# A nanobody against a plant glutaredoxin domain

A cysteine near the start of a helix, the second in a Cys-Cys-Met-Cys motif, marks this site on a glutaredoxin domain-containing protein from Pentapetalae. The binder facing it is a nanobody. All structures and outcomes here are model predictions, and experiments might show something different.

Target: MQVVKESSSMRMVGESRMESIYERVRLLVSGNAVVVFTMSGCCMCHVVKQLLFGLGVGPTIVELDRDVAGKEIHALLFQLAGDGQQQPVPAVFVGGKFLGGIETVMACHINGTLVPLLKQAGALWL

Starting nanobody: EVQLVESGGGLVQAGGSLRLSCVASGITYNIKFSAWYRQPPGNERDWVATIAYGLTFYADSVKGRFTVSRDNAKNTLYLQMNSLEPEDTATYYCWDDYNRIWGQGTLVTVSS

Backbone model:
Amino acid sequence: MQVVKESSSMRMVGESRMESIYERVRLLVSGNAVVVFTMSGCCMCHVVKQLLFGLGVGPTIVELDRDVAGKEIHALLFQLAGDGQQQPVPAVFVGGKFLGGIETVMACHINGTLVPLLKQAGALWL
Amino acid sequence: EVQLVESGGGLVQAGGSLRLSCVASGITYNIKFSAWYRQPPGNERDWVATIAYGLTFYADSVKGRFTVSRDNAKNTLYLQMNSLEPEDTATYYCWDDYNRIWGQGTLVTVSS
Repeated sequence: MQVVKESSSMRMVGESRMESIYERVRLLVSGNAVVVFTMSGCCMCHVVKQLLFGLGVGPTIVELDRDVAGKEIHALLFQLAGDGQQQPVPAVFVGGKFLGGIETVMACHINGTLVPLLKQAGALWL
Repeated sequence: EVQLVESGGGLVQAGGSLRLSCVASGITYNIKFSAWYRQPPGNERDWVATIAYGLTFYADSVKGRFTVSRDNAKNTLYLQMNSLEPEDTATYYCWDDYNRIWGQGTLVTVSS
């Protein structure tokens, strides 16, 4: 799993806009216990939000279709999702680390590992 | 070739019930995510309900009134709609996330 901060090549000339986008995403995901990148109207995004709410978690939500940098963030998330991923949203970060999309989140929920991850990140108090 | 065909729509009075069906044909064993959307006249498609890995999720506007379910043996997705209101009037579509396809839609009209 590739983390957003892992890139060692952020020094390329003429990349100031992408550096700004990367830094914005990095600060957001490191500064909030749970961040979910979404699109409005996405049914799987609704599922993730309702699942987290039902567990008592209030995630930071970024709706990419309503963000000025949404296209750039979308492209970054698509790279994190890896080969074969048709849709980069929902993209869920927990404790500053990319957890995954809907399939990973649901698998973690069903196998019982999601709540411990949320607790480790400080998203759940009890 | 995978196809989704909705049925069960029609005219019903407020307070009534309908059960929608969406039959998937072609392929697709192990469908993990299926959803219902609806498009009210003159509006965009709105999410209604999702069944994902055997768990169900609903839009706030339909919670407690609608129930989504799936019969894997028949490759059929259901939406049981109870306590229907005129605001539920829409064309209802099923969505298969794995194949990223829509059905053709079934019209539900709820009269006051």

Numbering runs sequentially along each chain and follows no antibody scheme. The site spans a target helix carrying C43, M44, H46, V47 and Q50, another carrying I102, E103, M106, H109 and I110, and neighbouring loops.

At the start, the binder's framework residue Y37 hydrogen-bonds to the target's backbone at G41 and C43, while framework W47 lies against C43, H46 and Q50. In CDR1, K32 forms a salt bridge with the target's E103.

Each round makes substitutions in the reference, the best design so far, and is judged against it. Substituted residues always belong to the binder.

## The CDRs across the site

Problem: In round 1, what do A35I in CDR1 and Y53L in CDR2 do together?

Solution: The pair ranks far worse. A35 rests against the target's C43, and Y53 against M106 and I110, but the model cannot place the variant reliably. Isoleucine may crowd the cysteine and leucine may cover less than a ring does, though this round cannot separate the two.

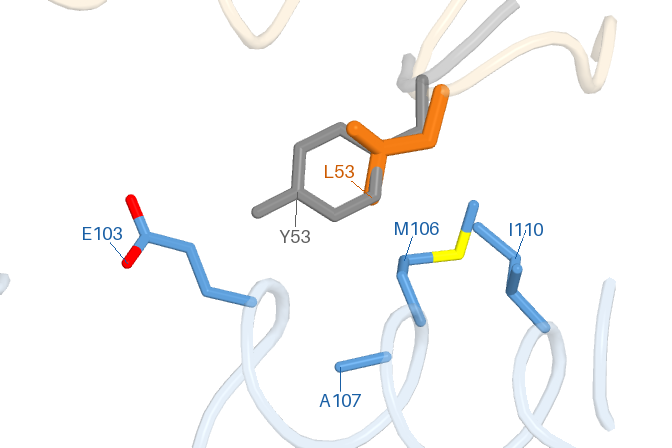
Y53L near the target's E103, M106, A107 and I110, with the old side chain gray, the new one orange and target residues blue. In every panel, a dashed line is a polar contact in that particular model; the description keeps to bonds found in a majority of the models.

Problem: Round 2 pairs F33Q in CDR1 with D97H in CDR3. How does the design fare?

Solution: The modelled interaction gets stronger, and this becomes the reference. F33 touches the target's M44 and I102, whereas Q33 keeps only M44. Histidine at 97 meets M44 as aspartate does. Elsewhere, the binder's R100 gains the target's Q87, and Y53 loses I110. These contacts do not reveal which substitution helps.

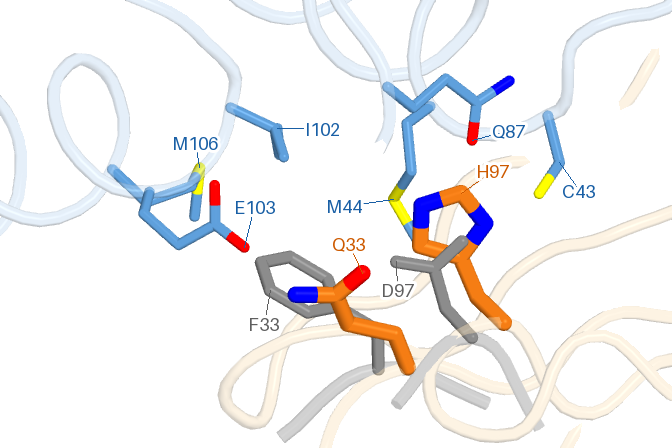
F33Q and D97H with the target's C43, M44, Q87, I102, E103 and M106.

Problem: What happens in round 3, with T50Y and Y58I in CDR2?

Solution: Predicted binding is far weaker. In the reference, T50 nestles against the target's M44 and V47, and the backbone of Y58 hydrogen-bonds to the target's Q50. The variant has no dependable placement. A tyrosine may not fit the threonine's space, but either substitution could be responsible.

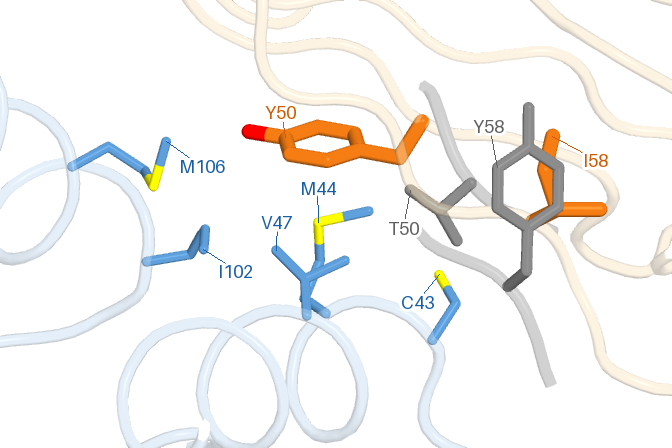
T50Y and Y58I with the target's C43, M44, V47, I102 and M106.

## Facing M44 and M106

Problem: Round 4 tries Q33R alone. What does a long, positive side chain do here?

Solution: It is predicted to be very harmful. Q33 lies against the target's M44, while with arginine the model settles on no trustworthy complex. The target's acidic E103 is nearby, but an opposite charge is evidently not enough in this reference.

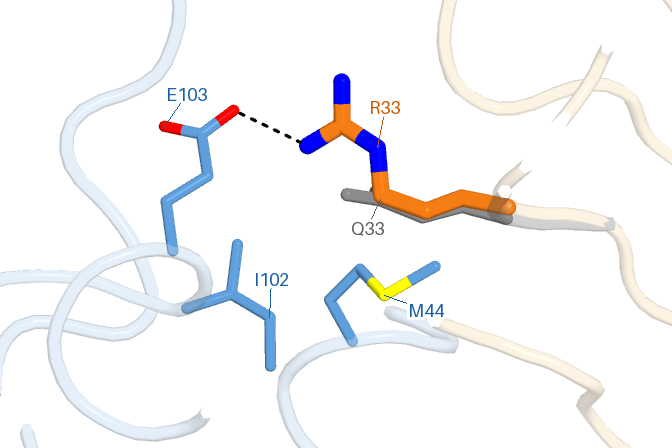
Q33R beside the target's M44, I102 and E103.

Problem: How do T28D and Q33K, both in CDR1, perform in round 5?

Solution: They rank far worse. T28 has no lasting contact with the target, Q33 meets M44, and the variant's placement is uncertain. Suspicion falls on the lysine because it sits at the interface, although the aspartate could alter the loop.

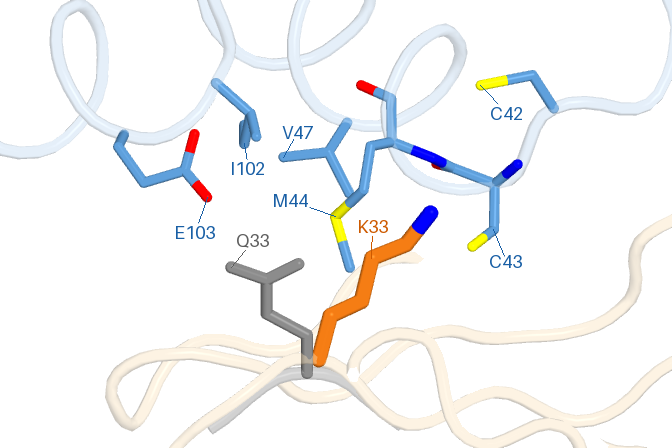
Q33K laid onto the earlier design's pose, near the target's C43, M44, I102 and E103.

Problem: Round 6 makes Y53L by itself. Can leucine stand in for tyrosine?

Solution: The variant is predicted to bind more weakly. Y53 leans on the target's M106, and with leucine the binding position becomes doubtful. Aromatic rings pair well with methionine, so the ring's broad face may be what is missed.

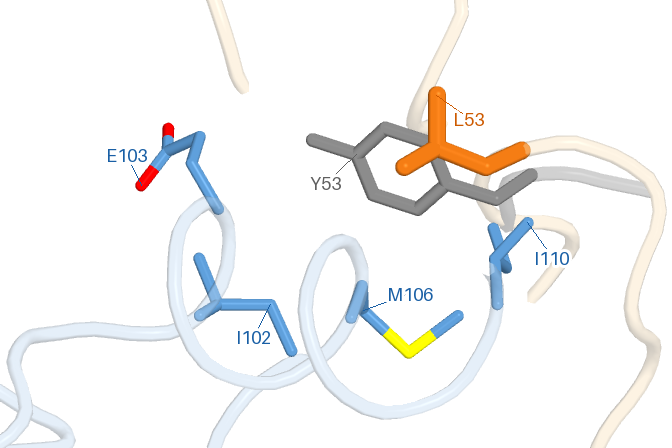
Y53L beside the target's I102, E103, M106 and I110.

Problem: What follows when round 7 restores aspartate in CDR3 with H97D?

Solution: Predicted binding is stronger, and the reference takes D97. Histidine touches the target's M44, while aspartate reaches C43 as well, perhaps because it fits better near the start of the helix. The design now differs from the starting nanobody only by F33Q, so that substitution earns the credit for round 2.

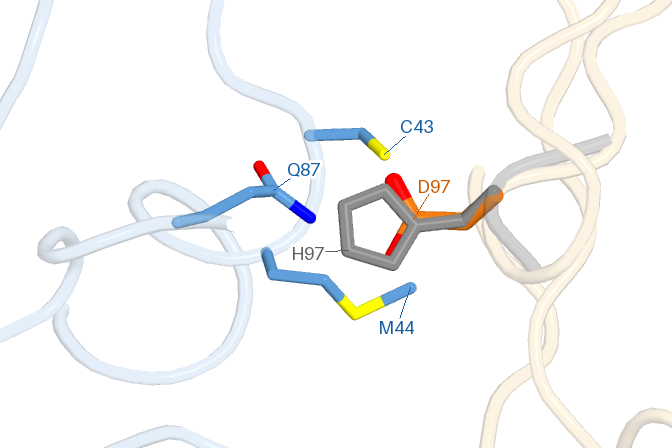
H97D with the target's C43, M44 and Q87.

Problem: Round 8 brings a ring back to CDR1 with Q33Y. How does it rank?

Solution: Far worse. Glutamine's contact with the target's M44 gives way to a complex the model cannot pin down. The original phenylalanine does fit here, so ring size alone is an unlikely explanation. The added hydroxyl may be hard to accommodate.

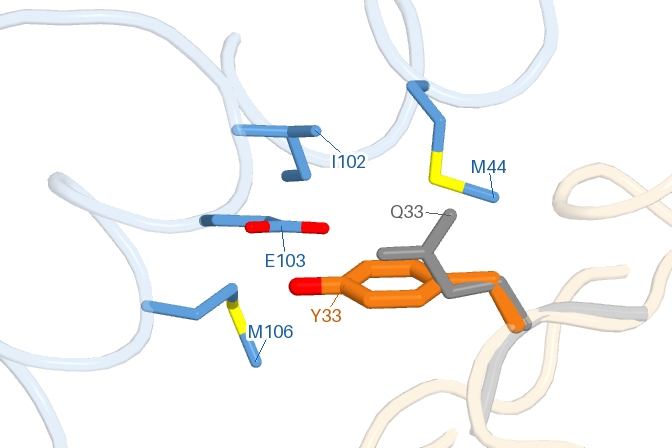
Q33Y near the target's M44, I102, E103 and M106.

## Along the helix from M44 to Q50

Problem: In round 9, F57G removes a CDR2 side chain. What is the effect?

Solution: The modelled interaction gets weaker. F57 covers the target's V47 and Q50, whereas glycine holds no consistent contact, and the backbone hydrogen bond from Y58 to Q50 disappears. The binder's T50 gains C43 and Y53 gains I102, apparently without making up the loss.

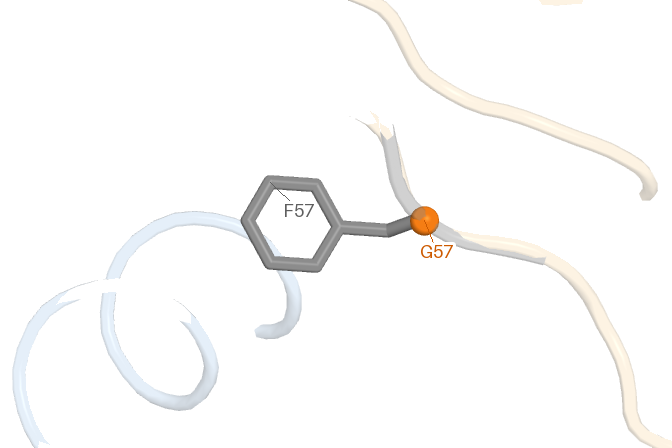
F57G with the old binder laid onto the new pose and no target residue close enough to draw.

Problem: Round 10 tests Q33M. How does a nonpolar chain of similar length compare?

Solution: It is predicted to bind far more weakly. Q33 rests on the target's M44, but the methionine variant finds no convincing position. A greasy neighbour for M44 is chemically reasonable, and the contacts leave this result unexplained.

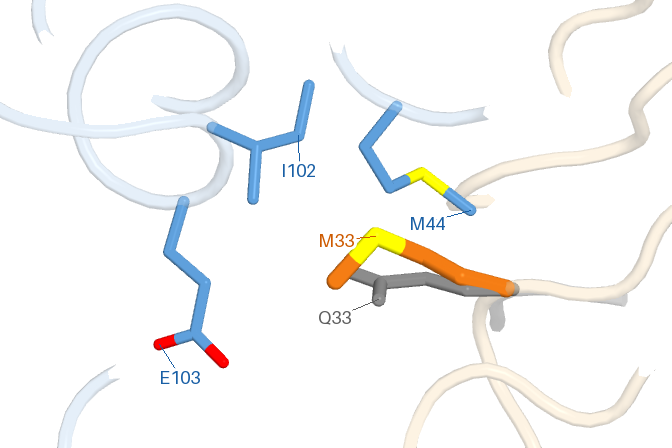
Q33M beside the target's M44, I102 and E103.

Problem: What does methionine do in CDR2, as F57M in round 11?

Solution: The design ranks far worse. M57 still touches the target's V47 and Q50, as phenylalanine does, yet Y58 again loses its backbone hydrogen bond to Q50. Since glycine and methionine both cost that bond, the rigid ring probably helps hold the neighbouring backbone in place. Why methionine costs more is unclear.

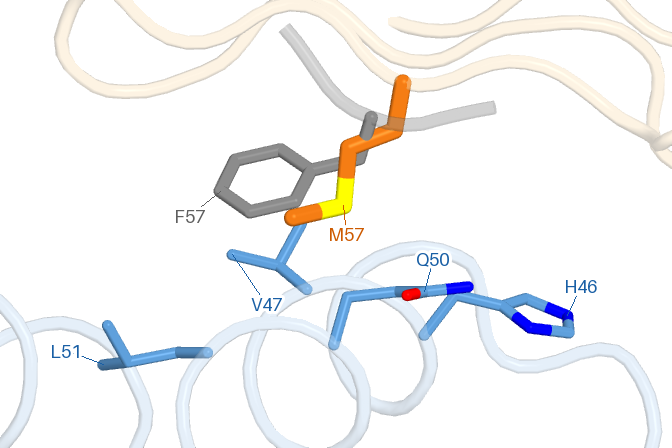
F57M with the target's H46, V47, Q50 and L51.

## C43 and the CDR2 contacts

Problem: Round 12 combines I51Y in CDR2 with W95F in CDR3. What results?

Solution: The pair is predicted to be helpful, and both enter the reference. I51 has no regular target contact, while Y51 grazes M44. W95 only brushes the target's C43, whereas F95 sits against it, and the binder's T50 gains a hydrogen bond to the C43 backbone. The smaller ring may let the cysteine settle closer, but neither substitution is tested alone.

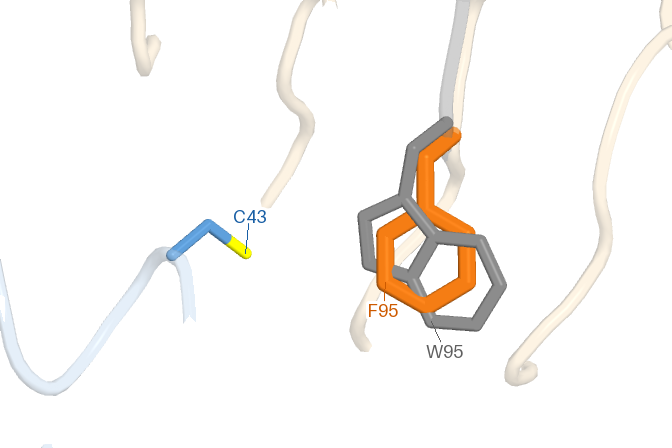
W95F beside the target's C43.

Problem: Does L55M, in CDR2, change anything in round 13?

Solution: It is predicted to be harmless, ranking about level, so L55 stays. Leucine presses on the target's M106, while methionine skims M106 and H109, and T50 loses its hydrogen bond to the C43 backbone. Either nonpolar chain seems adequate, and that bond alone is probably not decisive.

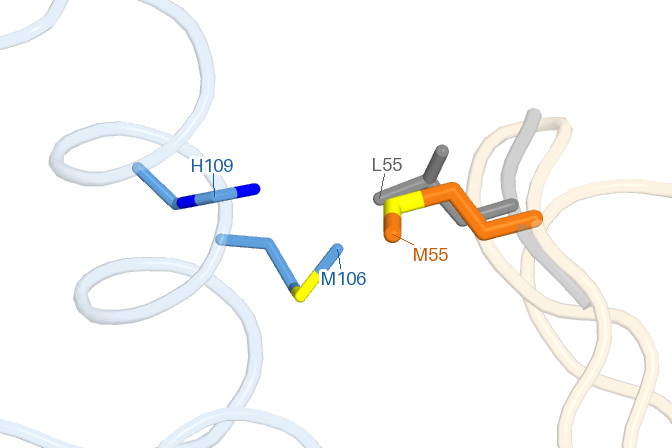
L55M with the target's M106 and H109.

Problem: Round 14 replaces two CDR2 tyrosines through Y53R and Y58Q. How does the nanobody respond?

Solution: Predicted binding is far weaker. Arginine gives up Y53's contact with the target's M106, although Q58 keeps the backbone hydrogen bond to Q50. The nanobody shifts: Y37 trades its hydrogen bond and contact with C43 for H46, W47 gains the target's V47, and Q33 leaves M44. Losing the ring at 53 is a plausible cause, given round 6, but Y58Q may contribute.

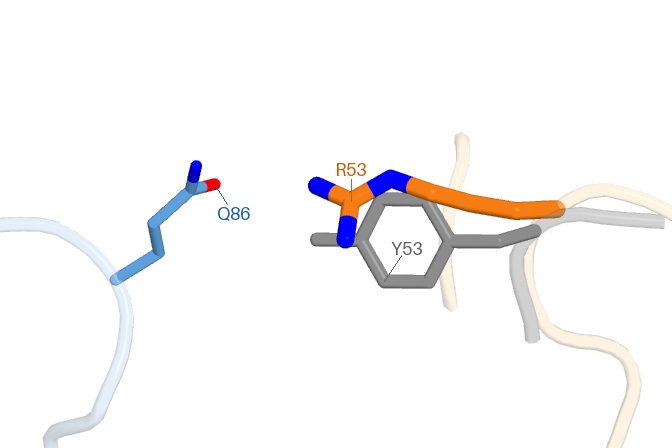
Y53R with the old binder laid onto the new pose, showing the target's Q86.

## CDR1 and CDR3

Problem: Round 15 repeats Q33M, now alongside Y51 and F95. What happens in this setting?

Solution: Once more it is predicted to be very harmful. Glutamine touches the target's M44, and methionine leaves the complex unresolved. Length and a nonpolar surface do not seem to be all this position needs.

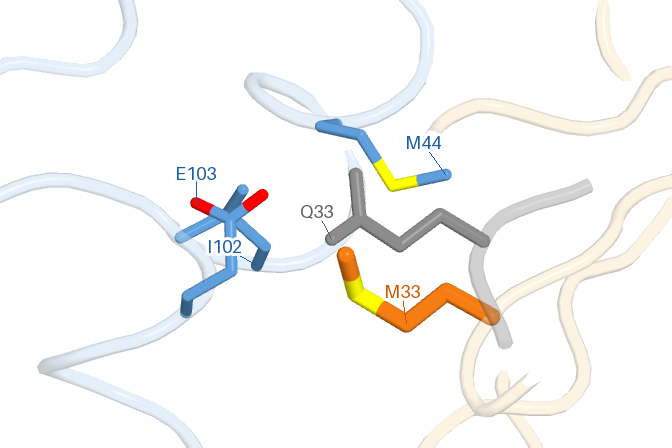
Q33M near the target's M44, I102 and E103.

Problem: What do Y58F in CDR2 and R100Y in CDR3 bring to round 16?

Solution: Predicted binding is about unchanged, and neither is kept. F58 retains the hydrogen bond to the target's Q50, which uses the binder's backbone and needs no hydroxyl. Y100 meets the target's Q87 just as arginine does, suggesting that this contact does not depend on charge.

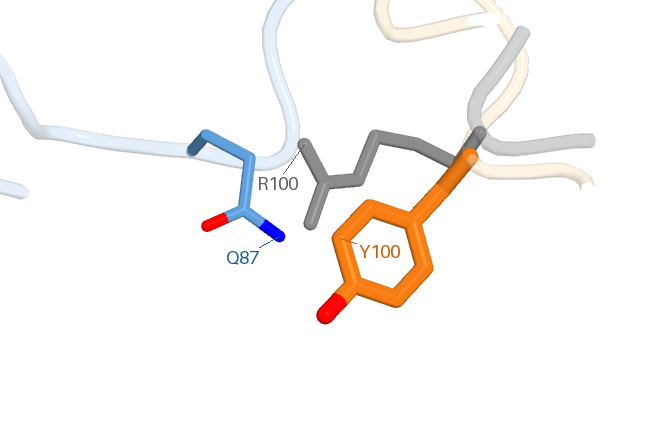
R100Y beside the target's Q87.

Problem: Round 17 adds a positive charge to CDR3 with N99R. Does the ranking move?

Solution: It stays about the same, and N99 remains. Neither asparagine nor arginine holds a contact with the target, which probably explains the indifference.

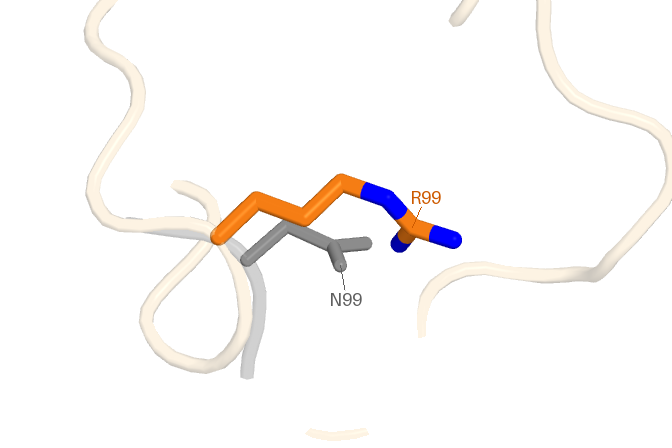
N99R, with no target residue close enough to draw.

Problem: Round 18 revisits Q33R, this time with Y51, F95 and D97 present. What is the outcome?

Solution: The variant is predicted to bind more tightly and becomes the reference. Q33 touches the target's M44, while R33 spans M44 and I102, with no salt bridge to E103 evident. Reach alone is unlikely to explain the gain, since the same substitution is harmful in round 4. D97 might now balance the charge, or Y51 and F95 might reshape the surroundings, but the rounds cannot distinguish these ideas.

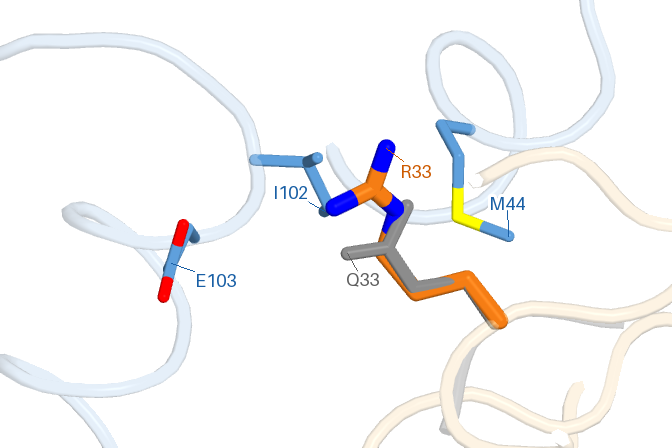
Q33R with the target's M44, I102 and E103.

## The whole interface

The best design is that of round 18, carrying F33R, I51Y and W95F. It ranks far better than the start, and its predicted interface is confident.

Final nanobody: EVQLVESGGGLVQAGGSLRLSCVASGITYNIKRSAWYRQPPGNERDWVATYAYGLTFYADSVKGRFTVSRDNAKNTLYLQMNSLEPEDTATYYCFDDYNRIWGQGTLVTVSS

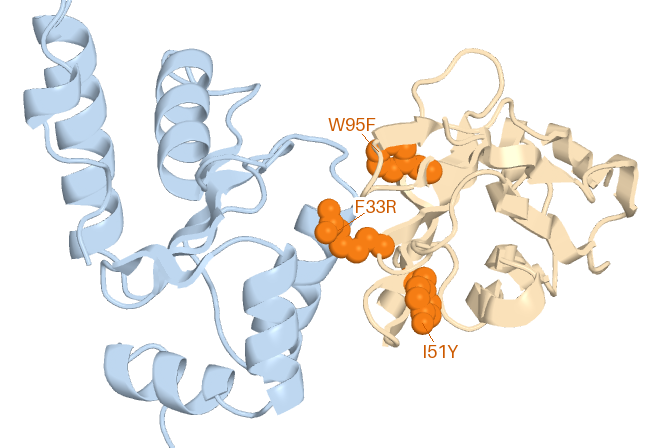
The final complex, with the target pale blue, the binder pale orange and side chains that differ from the start as orange spheres.

The predictions favor a close fit around the target's C43 and M44. The binder's A35, Y37, W47, F95 and D97 surround the cysteine, and Y37 and T50 hydrogen-bond to its backbone. Aspartate is preferred to histidine at 97. Small residues at 35 and 50 look safest, though larger ones are tried only in pairs.

Along the helices, the predictions favor aromatic rings: F57 over the target's V47, Q50 and M106, and Y53 against M106. Glycine or methionine at 57 and leucine at 53 are best avoided. Position 55 accepts leucine or methionine, and 58 bonds through its backbone, while 99 and 100 appear permissive.

Position 33 is the most demanding. The predictions favor glutamine over phenylalanine and disfavor methionine, tyrosine and possibly lysine. Arginine, lying across the target's M44 and I102, ranks best, but only in the design that also carries Y51, F95 and D97.